A binder at this site has to satisfy two kinds of chemistry at once. Greasy side chains from a helix and its neighboring strands invite close nonpolar contact, while the polar groups around them need partners if they are to give up their water. The target is a nucleotide kinase from Methanospirillum, possibly just one domain of it, and the binder is a nanobody.

Target sequence: MVNSMSNWKPPRFIITGEQGEGKTTLLLKILAELTNQGIRMQGIAAPGYFSDGIRSGFDILNVHSGRTVELCSAIPTANSTQYGRYYFRSEGLTFGKEILSQVPLPGQVDLLVIDEVGRFEIAGKVWGESIDHIMQTPRPPMIWTVRRSFVDAVTKRWPVQRQRIIDVGSENYDDFIDDMMNEIRLYRSETFHR

Starting nanobody: QVQLQESGGGLVQAGGSLRLSCAASGSLSSYNVMGWYRQAPGKQRELLASITGLGYTDYADSVKDRFTISRDNAKNTVYLQINSLKPEDTAVYYCNSRDLFSADPGQSYWGQGTQVTVSS

The two are predicted to dock like this:
């Protein structure tokens, strides 16, 4: 492998904000724009779903295929584990963990996506062990969503040399997307010279 | 706005094959997902297969050995090849279009459907 750039490290991009402020919505907007630019991605998003106008749980979305499985519900269900007020289904946890365990092959994956990383993951629950593994292996640039109050703890738990954070309330995301595109181009340069 | 027009249904004997087509009007994004669903009388509509604008496919387990989805981006058309048909495949087959990353997950477009009837 020929490395044309010394000491480049894959960056982490973070969208921060509180639950219900639109972190997942902004994430999906950014992913759509990146896909329009030919960026190939792997990972998970967790859009909320509603019943009778009330948020009743979250789905897990494979950002590569568009396949969706129920992740958790506010109502107890069989084969589930409670984290906070939600009951996480074993099928949804297995689905997400399998996606996160896939090796992000150079030339096939340009961006890893994890929505959401928070207090449960910091404690080693839900995606915590999956993230531990990802952080210990070669990877492309990443984008995570993280609640504002957990950003410091997440950064300490999984440190990176290069990170950029944008708040969901920001008025202009163009520079953030430009930075992501630039890092992805560098990543492609670092991995395709072999 | 996207409009979808299915064709290719009909009456076929068990063991036979059909190729369903879905022509889309309008501009489709690279993150668009086209899907084929079916609905038998009194049953819920079920997803059979989907294909993204980049060509990645996904199939329901019940049909993955017999059905093949494909996409012609130049013609804005998606196809479902349905082989080794059984009487239980009798249903109205619907084409669907949605954006993979839509902020409104309920926003999708449906065709009017095409009837497939498999005689024993």
């Amino acid at each position: 492998m020929v490395n044309s750039m010394s000491n480049w490290k894959p960056p982490r991009f973070i969208i921060t904000g509180e639950q219900g402020e639109g972190k997942t919505t902004l994430l999906l907007k950014i992913l759509a724009e990146l896909t329009n630019q030919g960026i190939r991605m792997q990972g998970i998003a967790a859009p909320g779903y509603f019943s009778d106008g009330i948020r009743s749980g979250f789905d897990i979305l494979n950002v590569h295929s568009g396949r969706t499985v129920e992740l958790c519900s506010a109502i107890p269900t069989a084969n589930s584990t409670q984290y906070g007020r939600y009951y996480f289904r074993s099928e949804g946890l297995t689905f997400g963990k399998e996606i996160l365990s896939q090796v992000p092959l150079p030339g096939q994956v340009d961006l890893l996506v994890i929505d959401e990383v928070g207090r449960f993951e910091i404690a080693g629950k839900v995606w915590g062990e999956s993230i531990d593994h990802i952080m210990q292996t070669p990877r492309p640039p990443m984008i995570w969503t993280v609640r504002r109050s957990f950003v410091d703890a997440v950064t300490k738990r999984w440190p990176v040399q290069r990170q950029r954070i944008i708040d969901v309330g920001s008025e202009n995301y163009d520079d953030f997307i430009d930075d992501m595109m630039n890092e992805i181009r560098l990543y492609r340069s670092e991995t395709f010279h072999r | 706005q996207v409009q979808l027009q299915e064709s290719g249904g009909g009456l076929v004997q068990a063991g036979g094959s059909l190729r369903l087509s879905c022509a889309a009007s309008g501009s489709l994004s690279s993150y668009n997902v086209m899907g084929w669903y079916r609905q038998a009388p009194g049953k819920q509509r079920e997803l059979l297969a989907s294909i993204t604008g980049l060509g990645y496919t996904d199939y329901a387990d019940s049909v993955k050995d017999r059905f093949t989805i494909s996409r012609d981006n130049a013609k804005n058309t998606v196809y479902l090849q349905i082989n080794s048909l059984k009487p239980e495949d009798t249903a109205v087959y619907y084409c669907n279009s949605r954006d993979l990353f839509s902020a409104d997950p309920g926003q999708s477009y449906w065709g009017q459907g095409t009837q497939v009837t498999v005689s024993s």

Residues are numbered sequentially along each chain, not by an antibody scheme. Every structure here is modelled, and every verdict on binding is a prediction drawn from the modelled interface, not a measurement.

At the outset, the nanobody's CDR1 loop lies against the target helix bearing Ala32, Thr35 and Asn36. CDR2 meets the target's His64 and Ser65 loop, and CDR3 reaches the nonpolar patch around Leu28 and Leu31. Each mutant carries one swap in the nanobody and is compared with the reference, the best design so far.

## Mutant 1: Tyr31→Pro

Tyr31, in CDR1, rests against the target's Ala32, Thr35 and Asn36. What happens when a small, rigid proline replaces it?

Prediction: The mutant outperforms the start in silico and becomes the reference. Pro31 touches the same helix residues. Elsewhere, the binder's Leu54 gains contact with target Arg40, while its Leu100 loses contact with Gly66. Proline restricts the backbone, so it may hold CDR1 in a shape that suits the helix.

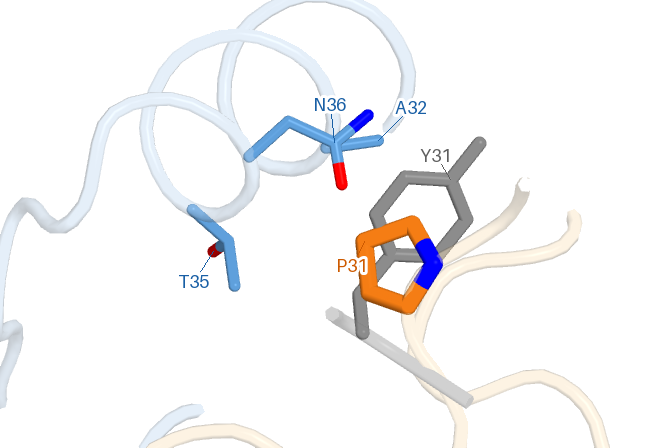
Tyr31→Pro beside target Ala32, Thr35 and Asn36, with the old side chain gray, the new one orange and target residues blue. Each close-up shows one of several predicted models, with close polar atoms joined by dashes; the text follows the consensus of the predictions, so the two can differ.

## Mutant 2: Val33→Trp

Val33, also in CDR1, only grazes the target's Ser65. What would the much longer reach of tryptophan do?

Prediction: The effect is strongly negative. Trp33 hydrogen-bonds to the backbone of Ser65, but the nanobody shifts and its Leu54 leaves target Arg40. In these surroundings, the ring seems to fit only by displacing the binder.

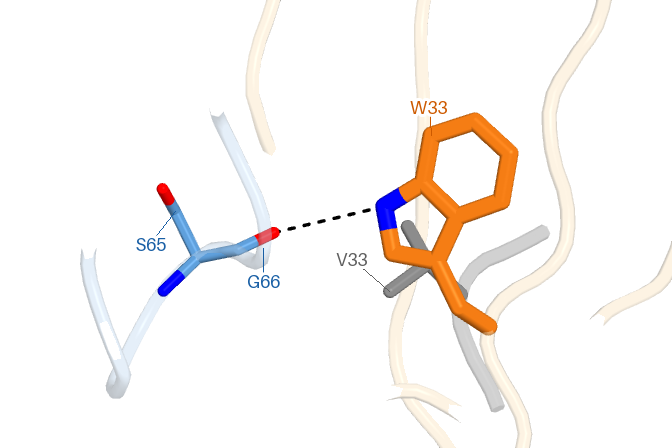
Val33→Trp with target Ser65 and Gly66.

## Mutant 3: Tyr56→Arg

In CDR2, Tyr56 leans on the target's Arg40 and His64. How does a flexible, positively charged side chain compare?

Prediction: It underperforms badly in silico, and the model finds no reliable placement for the nanobody. Repulsion from target Arg40 is a plausible cause.

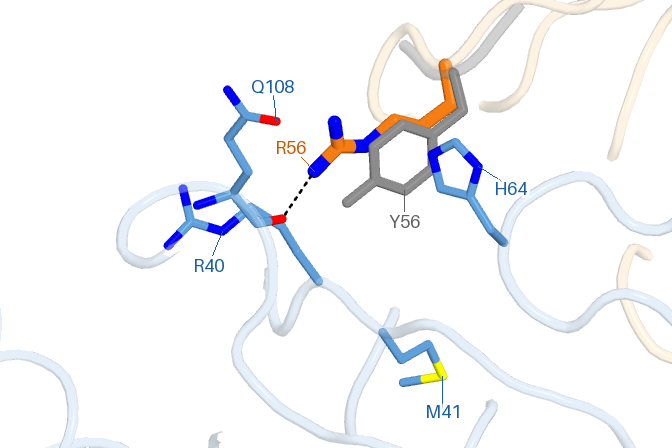
Tyr56→Arg with target Arg40, Met41, His64 and Gln108.

## Mutant 4: Asp58→Trp

Asp58 of CDR2 makes only glancing contact with the target's Arg67. Tryptophan can stack against arginine, so how does it fare here?

Prediction: The result is a large step down, with no dependable binding arrangement. The swap adds bulk and removes a negative charge near a positive one, and either could be responsible.

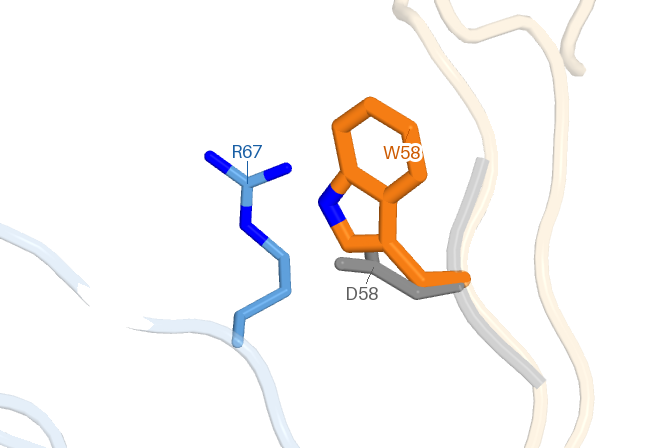
Asp58→Trp near target Arg67, with the mutant laid onto the earlier design's pose.

## Mutant 5: Leu54→Gln

Leu54, in CDR2, sits against the target's Thr35, Gly38 and Arg40, where the helix ends. What follows from giving this position a polar tip?

Prediction: The effect is positive, and Gln54 joins Pro31 in the reference. The glutamine hydrogen-bonds to the target backbone at Thr35 and Ile39, although the binder's Tyr56 loses contact with Arg40. Helix ends often expose backbone groups, which an amide can satisfy and leucine cannot, and that probably explains the gain.

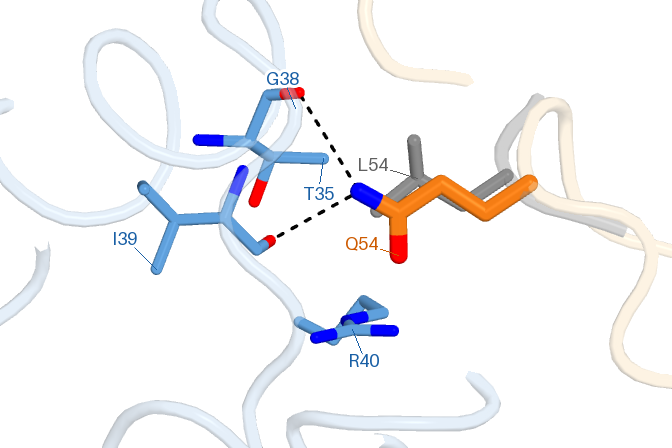
Leu54→Gln with target Thr35, Gly38, Ile39 and Arg40.

## Mutant 6: Val33→Trp

The binder's Val33 still just brushes target Ser65. How does tryptophan behave now that Gln54 is present?

Prediction: This mutant falls far below the reference, and its position on the target is uncertain. Glutamine at 54 evidently does not help the nanobody accommodate the ring.

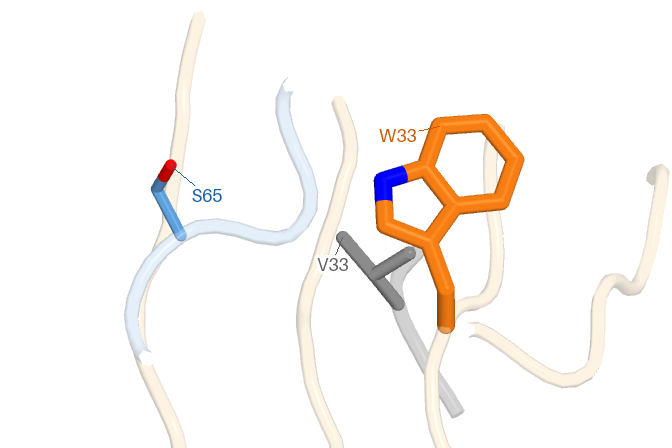
Val33→Trp beside target Ser65.

## Mutant 7: Phe101→Tyr

Phe101 of CDR3 nestles among the target's Leu28, Leu31, Ala32, Met41, Leu61 and Val63. What difference does one added hydroxyl make?

Prediction: The difference is large and negative. The nanobody adopts another pose, in which Tyr101 retains only Leu28 from that group. The nonpolar pocket probably offers the hydroxyl neither room nor a hydrogen-bond partner.

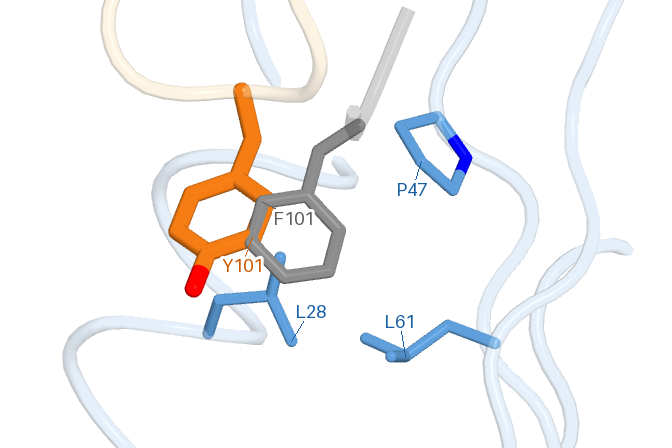
Phe101→Tyr with target Leu28, Pro47 and Leu61, the old binder laid onto the new pose.

## Mutant 8: Pro31→Phe

The binder's Pro31 touches Ala32 and Thr35 on the target helix. How does an aromatic ring do in its place?

Prediction: Phenylalanine underperforms by a wide margin in silico, leaving no trustworthy pose. Losing proline's rigidity may contribute. Size alone is a poor explanation, since the starting design held tyrosine here, and the contacts do not account for so steep a drop.

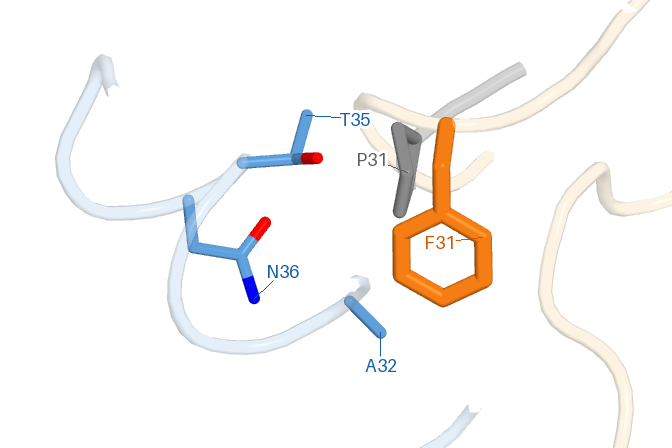
Pro31→Phe with target Ala32, Thr35 and Asn36.

## Mutant 9: Gln54→Arg

The binder's Gln54 hydrogen-bonds to the target backbone at Thr35 and Ile39. Arginine also donates hydrogen bonds, so what does the exchange do?

Prediction: The effect is sharply negative, and the model cannot settle on a complex. Arginine is longer and would bring positive charge close to target Arg40, either of which may spoil the fit.

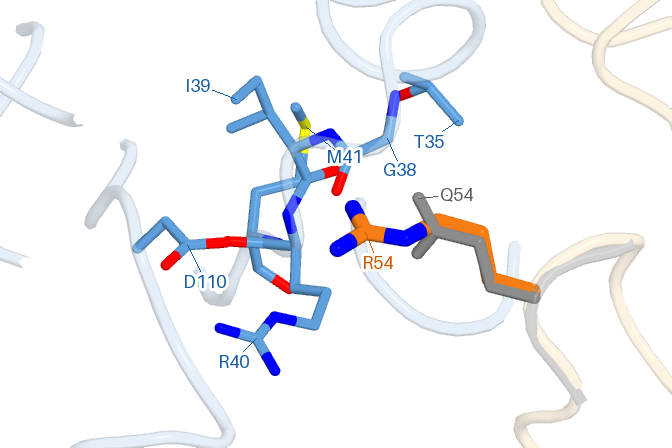
Gln54→Arg near target Thr35, Gly38, Ile39 and Arg40, with the mutant laid onto the earlier design's pose.

## Mutant 10: Pro105→Ser

Pro105 lies in CDR3 and has no consistent contact with the target. Does its identity matter?

Prediction: It matters greatly, as the serine mutant ranks far beneath the reference. The nanobody sits differently, with Ser105 skimming target Phe50. No lost contact at 105 explains this, but proline may brace the loop that presents the binder's Phe101.

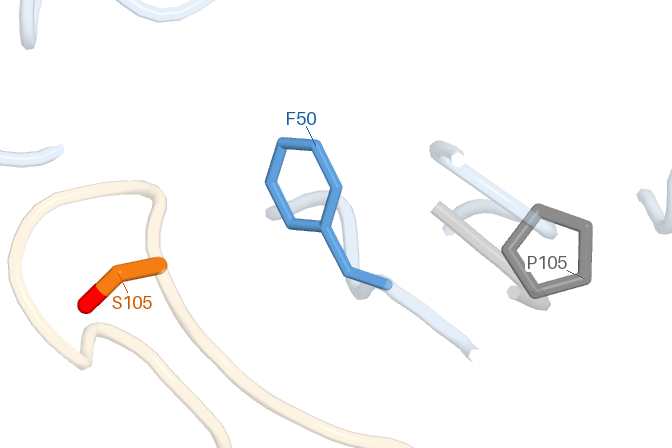
Pro105→Ser near target Phe50, the old binder laid onto the new pose.

## Mutant 11: Tyr56→Val

The binder's Tyr56 now rests on target His64 alone. What comes of trading its ring for a short, branched side chain?

Prediction: Valine outperforms tyrosine in silico, so the reference now carries Pro31, Gln54 and Val56. Val56 keeps the His64 contact and adds one with target Ser65. A compact, uncharged group probably lets CDR2 sit more snugly against this loop.

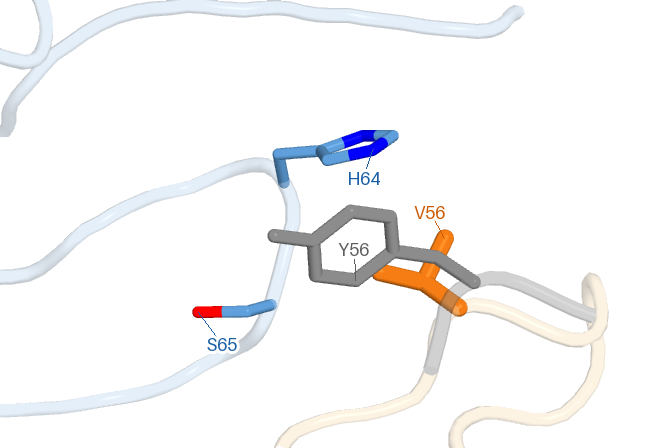
Tyr56→Val with target His64 and Ser65.

## Mutant 12: Phe101→Val

In this reference, the binder's Phe101 contacts target Leu28, Leu31, Ala32 and Val63. How does a smaller hydrophobic residue serve here?

Prediction: The mutant does far worse, and no convincing pose emerges. Valine is likely too short to fill the pocket. Taken with the tyrosine result, this suggests that both size and nonpolar character matter.

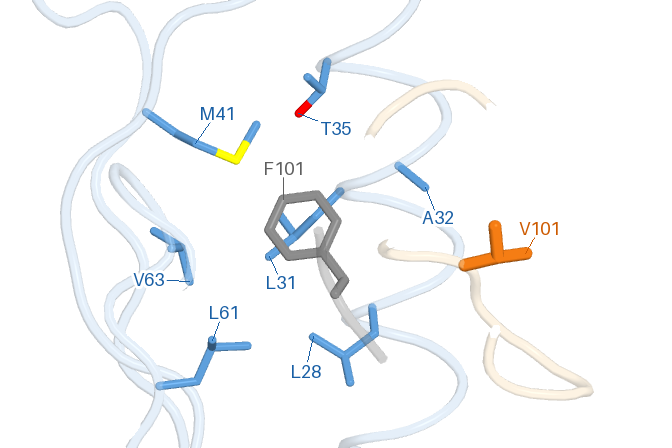
Phe101→Val with target Leu28, Leu31, Ala32, Met41 and Val63, the mutant laid onto the earlier design's pose.

## Mutant 13: Gln54→Arg

With Val56 in place, the binder's Gln54 hydrogen-bonds to the backbone of target Ile39. How does arginine fare in this setting?

Prediction: Once more the effect is heavily negative. Arg54 lies against target Gly38, and the bond to Ile39 is gone. Failure with either tyrosine or valine at 56 suggests that arginine's own length or charge is at fault.

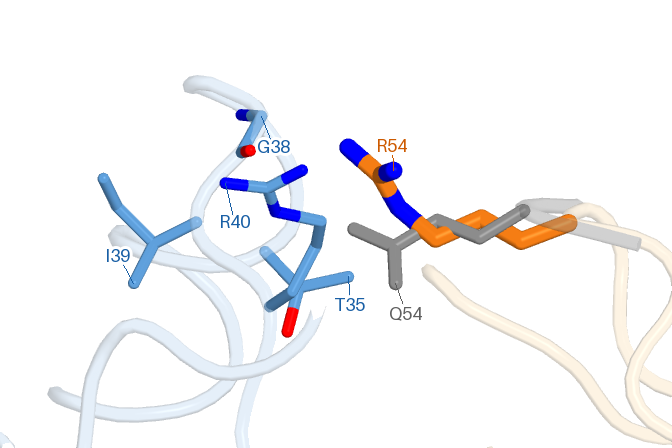
Gln54→Arg with target Thr35, Gly38, Ile39 and Arg40.

## Mutant 14: Pro31→Gln

The binder's Pro31 still meets target Ala32 and Thr35. What does a flexible, polar side chain bring to this spot?

Prediction: The mutant underperforms in silico. Gln31 keeps Ala32 but loses Thr35, and the backbone hydrogen bond between the binder's Ser30 and target Asn36 disappears, although binder Leu100 regains Gly66. This supports the idea that proline positions CDR1 against the helix.

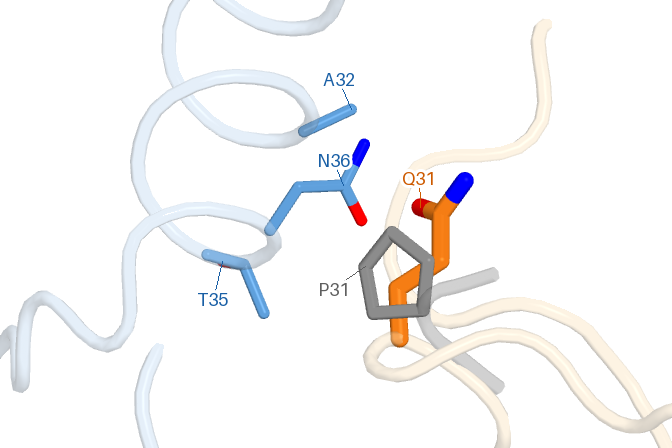
Pro31→Gln with target Ala32, Thr35 and Asn36.

## Mutant 15: Asp58→Asn

The binder's Asp58 remains at the fringe of target Arg67. What happens if its shape is kept and its charge removed?

Prediction: The effect is large and negative, with no reliable docking arrangement. Asparagine adds almost no bulk, so the feature it shares with the tryptophan mutant is the lost charge. Attraction to Arg67 may matter more than the faint contact suggests.

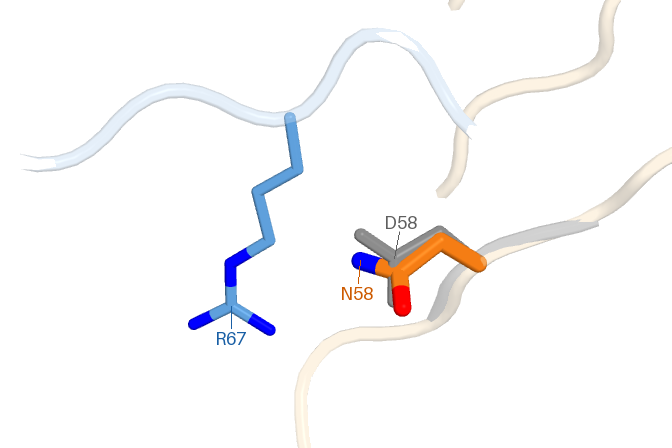
Asp58→Asn near target Arg67, with the mutant laid onto the earlier design's pose.

## Mutant 16: Val33→Trp

The binder's Val33 is still only lightly in touch with target Ser65. What does tryptophan do alongside Pro31, Gln54 and Val56?

Prediction: Here it outperforms the reference in silico and is carried forward. Trp33 hydrogen-bonds to the backbone of target Ser65 and lies against Gly66. The binder's Asp58 gains contact with Ser65, while its Gln54 loses the bond to Ile39. Only Tyr56→Val separates this design from mutant 6, so the smaller residue at 56 probably makes room for the ring.

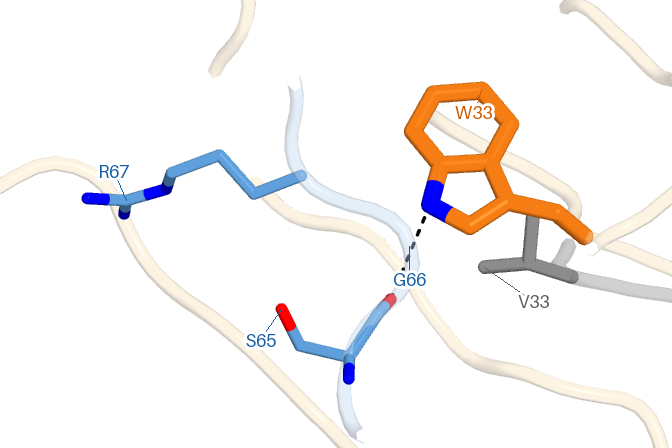
Val33→Trp with target Ser65, Gly66 and Arg67.

## Mutant 17: Leu100→Met

Leu100 of CDR3 hovers at the edge of the target's Thr35, Leu61, Ser65 and Gly66. How does the more pliable methionine compare?

Prediction: The effect is roughly neutral, and the reference keeps leucine. Met100 settles against target Gly66, while the binder's Phe101 gains Leu61 and loses Met41. These small rearrangements appear to cancel out.

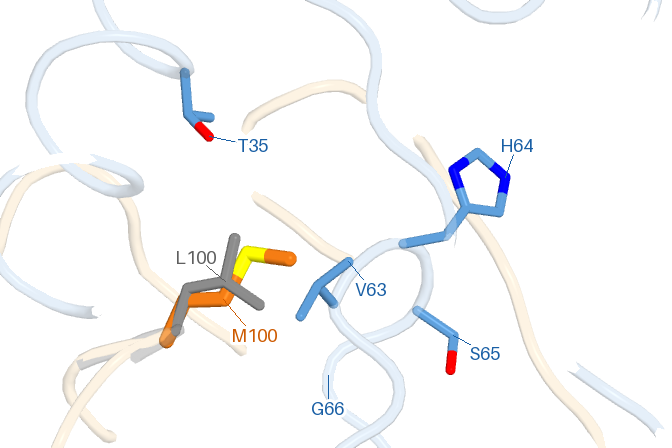
Leu100→Met with target Thr35, Val63, His64, Ser65 and Gly66.

## What this target wants

The best design overall is mutant 16, carrying Tyr31→Pro + Val33→Trp + Leu54→Gln + Tyr56→Val. It far outperforms the start in silico, and its interface is modelled with confidence.

Final nanobody: QVQLQESGGGLVQAGGSLRLSCAASGSLSSPNWMGWYRQAPGKQRELLASITGQGVTDYADSVKDRFTISRDNAKNTVYLQINSLKPEDTAVYYCNSRDLFSADPGQSYWGQGTQVTVSS

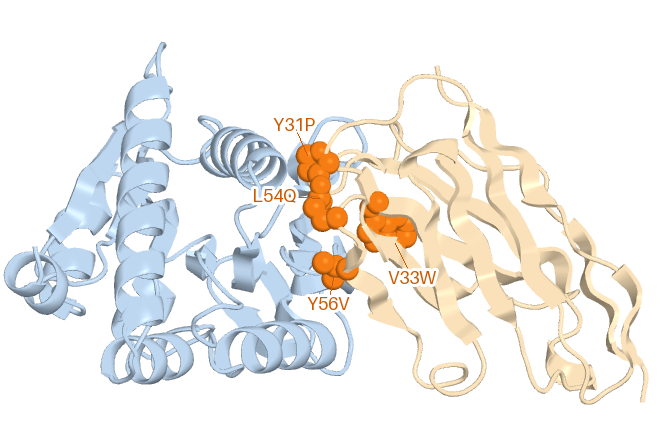
The final complex, with the target pale blue, the binder pale orange and side chains that differ from the start as orange spheres.

The predictions favor phenylalanine at binder position 101, filling the pocket formed by target Leu28, Leu31, Ala32, Met41 and Val63. Along the target helix, they favor rigid Pro31 against Ala32 and Thr35, with the binder's Ser30 hydrogen-bonding to Asn36. Neutral, polar glutamine is preferred at 54, though in the final model it simply rests against target Thr35.

At the target's His64 to Gly66 stretch, the predictions favor compact Val56 together with large Trp33. The binder's Trp33 and Arg98 hydrogen-bond to the backbone of Ser65 and Gly66, respectively. Position 58 appears to need its negative charge, and Asp58 forms a salt bridge with target Arg67 in the final model. Pro105 is worth keeping despite its lack of steady contact, while position 100 accepts leucine or methionine.

The predictions argue against arginine at 54 or 56, near the target's Arg40, and against tyrosine or valine at 101. They also disfavor phenylalanine or glutamine at 31, and tryptophan at 33 while tyrosine still occupies 56.